User: The target is a phage tail assembly protein from Stappiaceae: MAKPKSKDVKLEFPVEHDGREISVLTIRRMRAGDSLIAEGVESQAEAGFALLAELAGQPIEVIKALDLDDFAAASEAMASQMGKQSRALMKAMKQSDEAASPGGI

The starting design is an 88-residue minibinder: SKKEKVLKLLKKMKKIAKRYKEEGFDEAEEVMEGVEEAEKKVKKMTDEEIKKYFENKDSKVVKAVKKFAGINPYMDVLLEKIKKIAKS

Where do they meet?

Model: On a largely helical site. Binder Pro73 nestles among target Gly48, Phe49, Phe71, Ser75 and Met78. Binder Tyr20 and Phe25 cover a patch formed by target Glu76, Ala79 and Arg87, and binder Arg19 makes a salt bridge with that glutamate. All structures and outcomes here are predictions, untested by experiment.

User: What do Y20L, K67M and I71V do in the binder?

Model: They are predicted to be harmless but bring no gain, so the start remains the working design. Leu20 only grazes target Glu76 and Ala79, which tyrosine covers. Met67 reaches target Gln95, and Val71 trades target Arg87 for Ala79. Gains and losses may cancel.

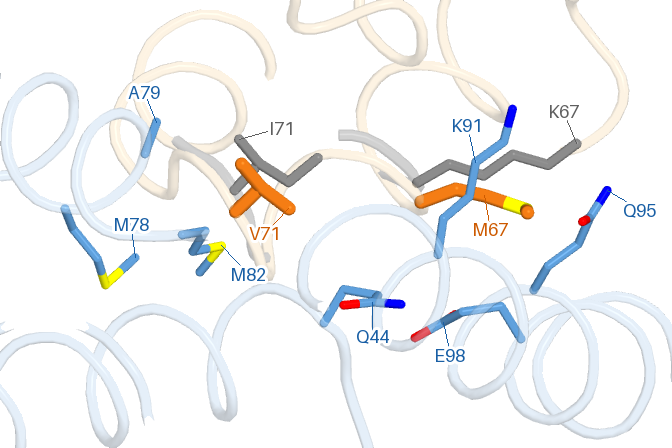
I71V and K67M near target Ala79, Met82 and Gln95, with old side chains gray, new ones orange and target residues blue. Dashes in these pictures mark polar contacts in a single prediction; only those that persist from model to model count as bonds in the text.

User: What about Y20N, F25H and Y74W?

Model: The modelled interface deteriorates, and the set is dropped. The original rings lie against target Phe71, Ala72, Glu76, Ala79 and Arg87. Losing nonpolar surface at binder positions 20 and 25 could matter, but this design cannot be placed reliably, so its contacts are unknown.

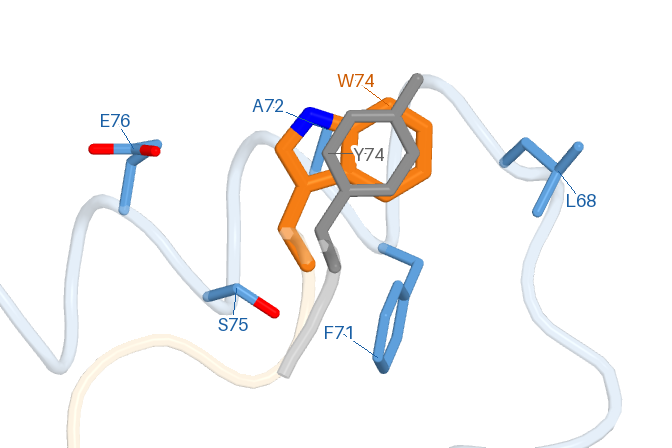
Y74W beside target Phe71 and Ala72.

User: And K67S alone?

Model: This replacement is predicted to be helpful and enters the working design. From the binder's fourth helix, lysine brushes target Gln44 and Glu98, while serine brushes Gln44 and Lys91. Elsewhere, binder Glu30 gains a salt bridge to target Lys91, and binder Glu27 and Asn72 meet target Arg87 and Ser75, respectively. Removing a long, positive side chain may let that target lysine approach.

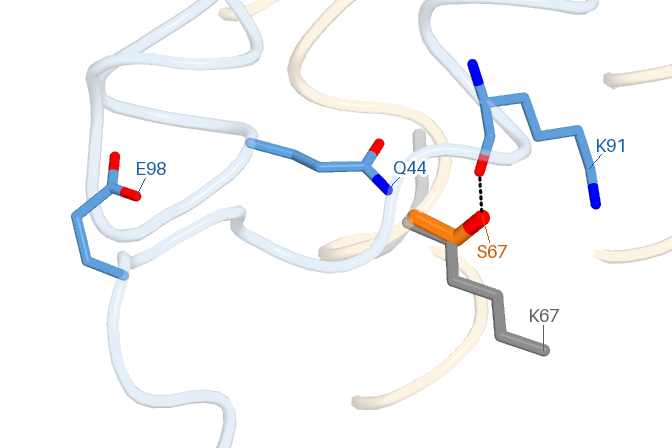
K67S with target Gln44, Lys91 and Glu98.

User: How does D26E fare?

Model: The modelled interface is essentially unchanged, so Asp26 stays. Neither acid keeps a lasting contact with the target.

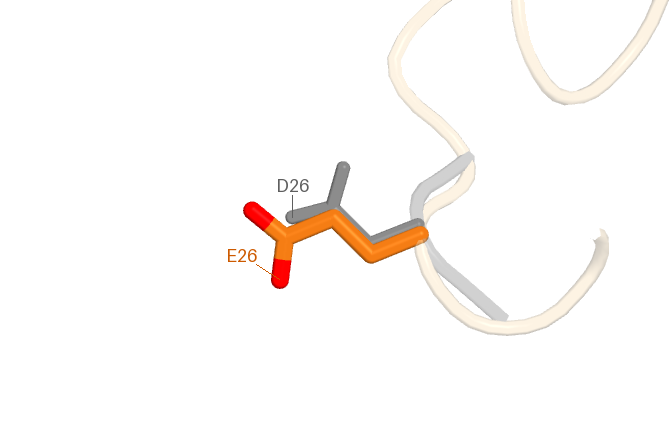
D26E, with no target residue close enough to draw.

User: What happens with Y20M, F25I and M32L?

Model: The modelled interface improves, and all three carry forward. Met20 still touches target Glu76 but gives up tyrosine's hydrogen bond to it and the contact with target Ala79. Ile25, in a loop, covers target Ala79 and Arg87 as phenylalanine does, position 32 stays off the interface, and binder Tyr74 loses a backbone hydrogen bond to target Ser75. These contacts do not explain the gain.

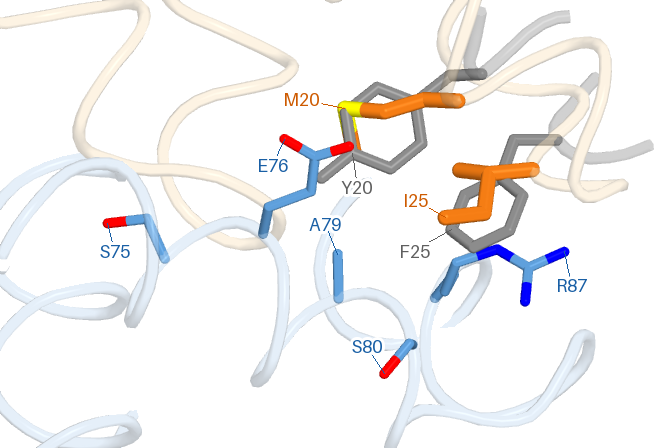
F25I and Y20M near target Glu76, Ala79 and Arg87.

User: And K66N with D76W?

Model: The pair is predicted to be helpful and joins the working design. Binder Asp76, on the fifth helix, touches target Ala45, whereas Trp76 also reaches target Phe49, and binder Tyr74 regains its hydrogen bond. Position 66 skims target Gln44 before and after. An aromatic ring plausibly suits this nonpolar patch better than a charge, though neither replacement is tested alone.

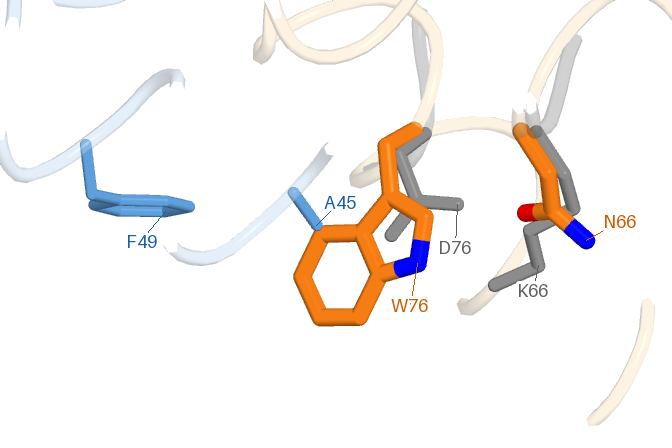
D76W and K66N, with target Ala45 and Phe49.

User: What follows from I25V, E30D and Y74T?

Model: The modelled interface deteriorates sharply, so none is kept. The smaller Val25 loses target Ala79. Asp30 preserves the bridge to target Lys91, and Thr74 still meets target Phe71, Ala72 and Ser75. Shorter side chains may fill the site less well, despite new contacts from binder Lys12 and Lys81 to target Asp69 and Leu68.

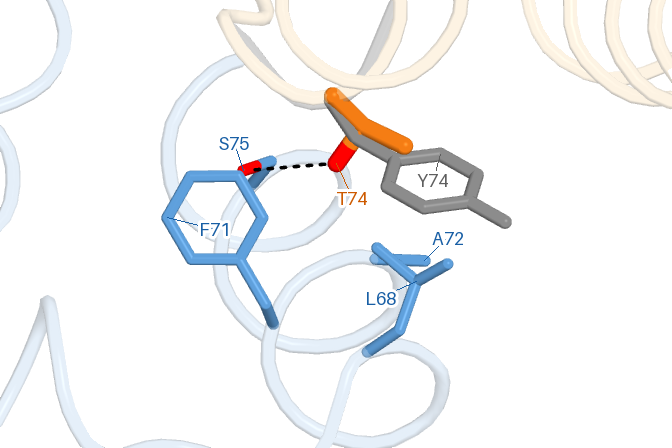
Y74T beside target Phe71, Ala72 and Ser75.

User: How about E23D, D26E and K51L?

Model: Together they are predicted to be helpful, giving a new working design. The contacts offer no clear reason: Asp23 remains near the like charge of target Glu76, position 26 grazes target Arg87 either way, and position 51 has no steady partner. The shorter acid at 23 might ease repulsion.

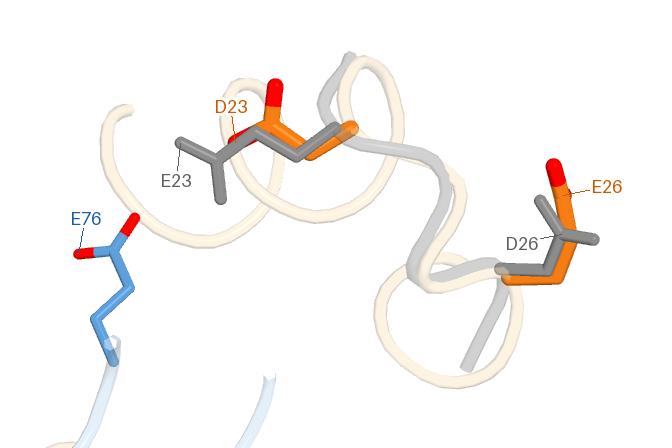
E23D and D26E, with target Glu76.

User: What do D23M, E30Q and I71L do?

Model: They are predicted to be harmful and are left out. Met23 removes the like-charge pairing and touches target Ser80, but binder Met20 loses target Glu76. Gln30 forfeits the bridge to target Lys91, and Leu71 exchanges target Ala79 for Met90. The missing bridge may be part of the cost.

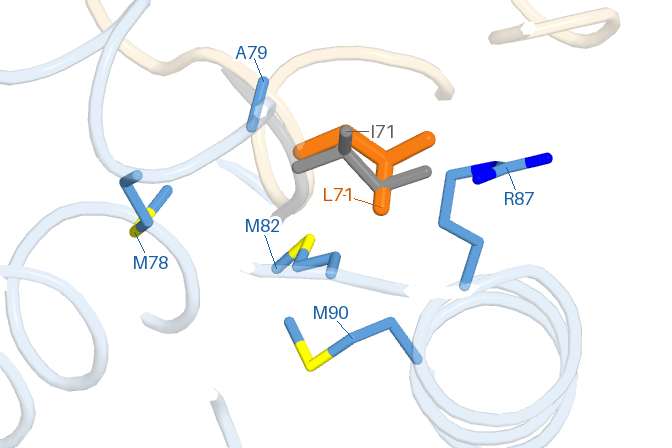
I71L among target Ala79, Met82, Arg87 and Met90.

User: And N66I with P73N?

Model: This pair is predicted to be strongly harmful and is discarded. No dependable arrangement of the complex emerges. Binder Asn66 is peripheral, while Pro73 fills a mostly nonpolar hollow around target Phe49, Phe71 and Met78, so exchanging its rigid ring for a polar amide is the likelier cause.

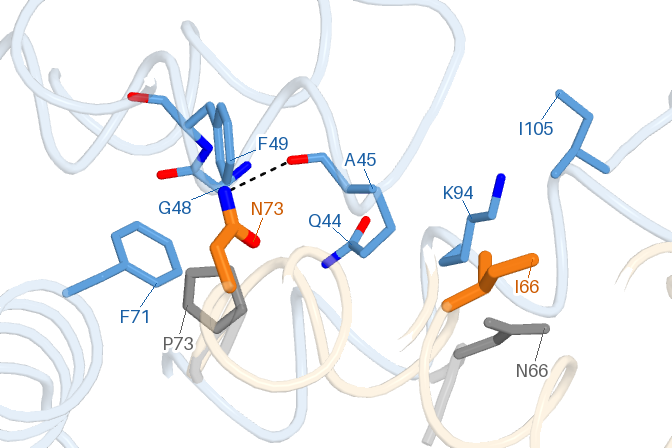
P73N and N66I near target Gln44, Phe49 and Phe71.

User: What about A69E and G70A?

Model: The modelled interface deteriorates, and the working design stands. Glu69 leaves target Gln44 but bonds to target Lys94 and the Gly48 backbone. Ala70 touches target Met90 and Lys94, losing glycine's backbone hydrogen bond with Gln44. Binder Ser67 also loses a hydrogen bond to target Lys91, and Ile71 leaves target Met82, suggesting that added bulk shifts this segment.

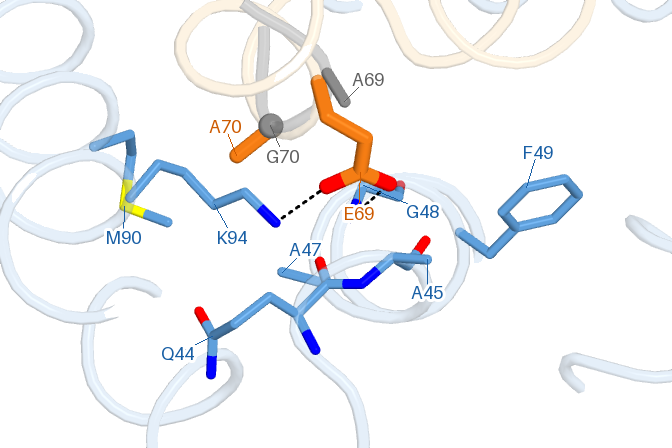
G70A and A69E near target Gln44, Gly48, Met90 and Lys94.

User: How do E27S, E30Q and A69L turn out?

Model: They are predicted to be very harmful and are not adopted. Binder Glu27 and Glu30 pair with target Arg87 and Lys91, while Ala69 rests against target Gln44 and Ala45. Lost charge or crowding could be responsible, but the new design's placement is too uncertain to tell.

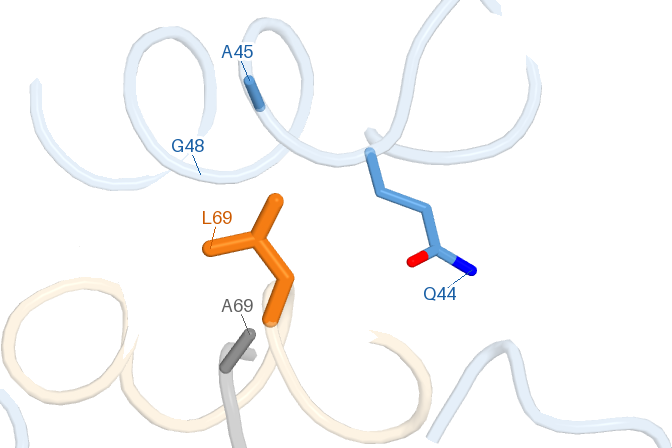
A69L beside target Gln44, Ala45 and Gly48.

User: And E30R by itself?

Model: The replacement is predicted to be harmful, so Glu30 stays. Arginine finds no stable partner, and target Lys91 loses both the salt bridge and its hydrogen bond with binder Ser67. This isolated change points to a preference for negative charge here.

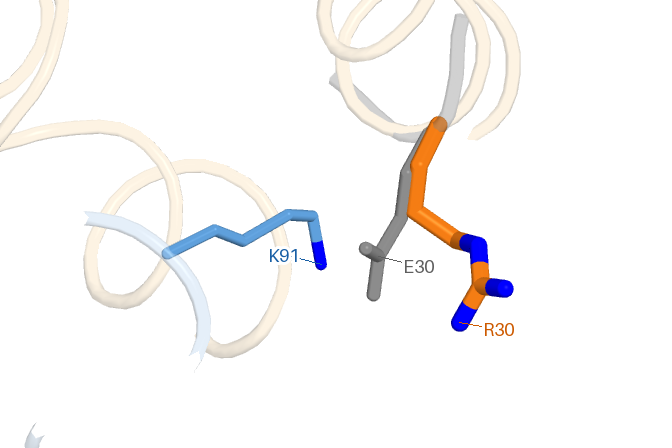
E30R with target Lys91.

User: What comes of D23E and N72D?

Model: The modelled interface deteriorates, and neither is retained. Position 23 stays near target Glu76, while Asp72 has less contact with target Ser75 than asparagine does. Another acid near that glutamate may be unwelcome.

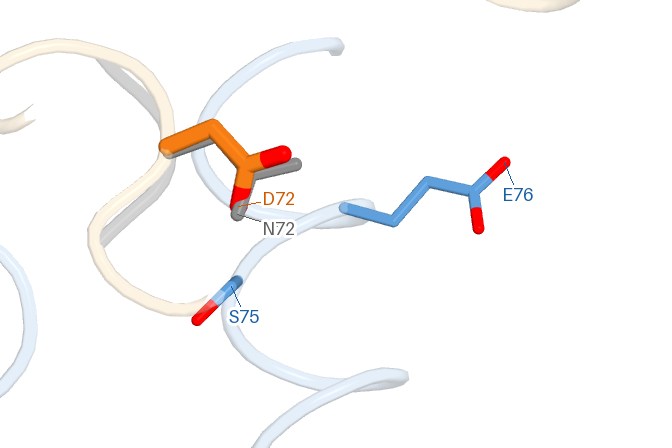
N72D near target Ser75 and Glu76.

User: What about M20Y, I25E and W76Y?

Model: This set is predicted to be severely harmful, leaving the working design as it is. Tyr20 restores its hydrogen bond to target Glu76, and Tyr76 keeps target Ala45 and Phe49. Glu25 bridges to target Arg87 but abandons Ala79, while that arginine loses its hydrogen bond with binder Gly24 and its close fit against Glu27. The new charge may disturb the loop's seating.

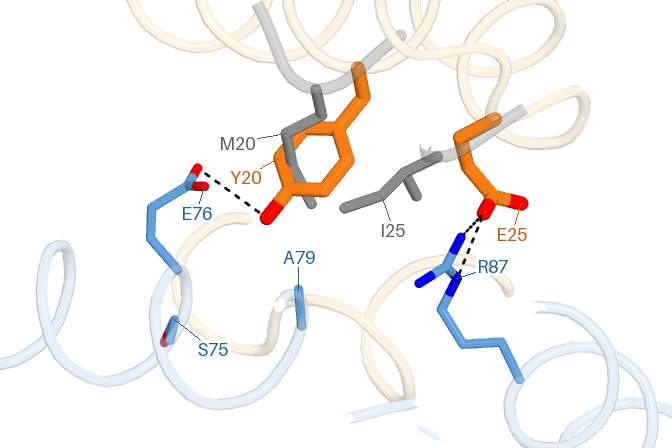
M20Y and I25E near target Glu76, Ala79 and Arg87.

User: How do R19K, E27D and N66M fare?

Model: They are predicted to be harmful and are set aside. Lys19 keeps the bridge to target Glu76, Met66 still skims target Gln44, and Asp27 bridges to target Lys91 as well as Arg87. However, binder Glu30 and Ser67 lose their bonds to that lysine, and binder Gly24 its bond to the arginine. The shorter acid may draw both away from their partners.

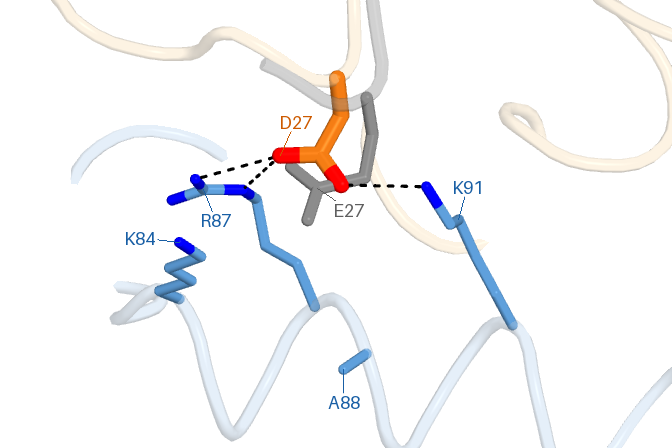
E27D near target Arg87 and Lys91.

User: And I25H with W76Y?

Model: The modelled interface deteriorates greatly, so both are dropped. His25 keeps isoleucine's partners and adds a hydrogen bond to target Arg87. However, Tyr76 misses target Phe49 here, and binder Ile71 loses target Ala79. Poorer nonpolar contact may outweigh the added bond, though the two replacements cannot be separated.

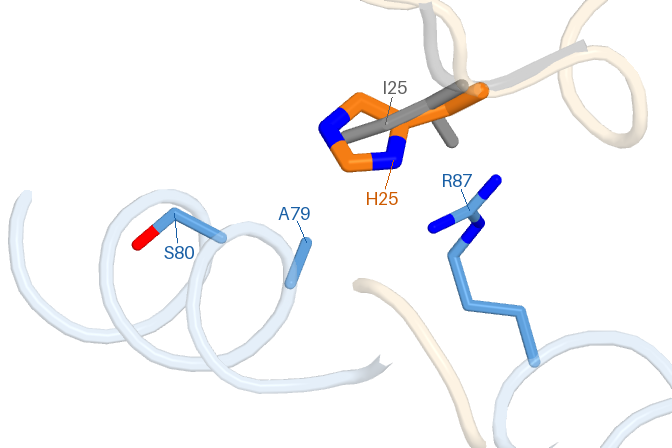
I25H beside target Ala79, Ser80 and Arg87.

User: Which design is best overall?

Model: The working design, with Y20M, E23D, F25I, D26E, M32L, K51L, K66N, K67S and D76W, has a confidently modelled interface and is predicted to be far better than the start: SKKEKVLKLLKKMKKIAKRMKEDGIEEAEEVLEGVEEAEKKVKKMTDEEILKYFENKDSKVVKAVNSFAGINPYMWVLLEKIKKIAKS

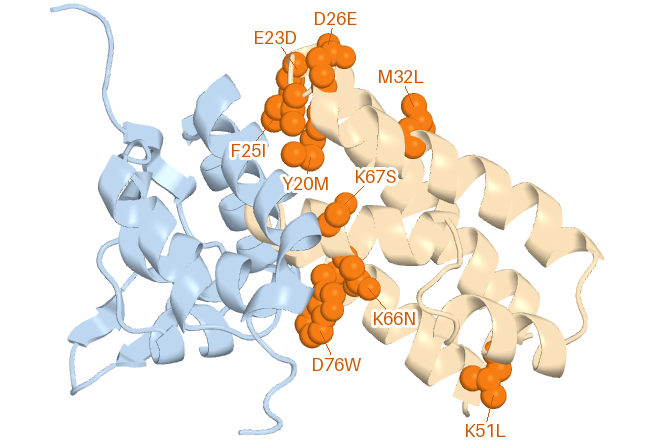
The whole final complex, with the target pale blue, the binder pale orange and side chains that differ from the start as orange spheres.

User: What does this target want from a binder?

Model: The predictions favor a largely nonpolar core: binder Pro73 in the hollow, flanked by aromatic Tyr74 and Trp76, with Ile25 and Ile71 over target Ala79. Around it, they favor binder Arg19 opposite target Glu76, and binder Glu27, Glu30 and a small Ser67 facing target Arg87 and Lys91. They disfavor positive charge at binder position 30. Less certainly, because these replacements come in groups, they disfavor bulk at 69 and 70, polar side chains at 25 and 73, and smaller ones at 25, 74 and 76.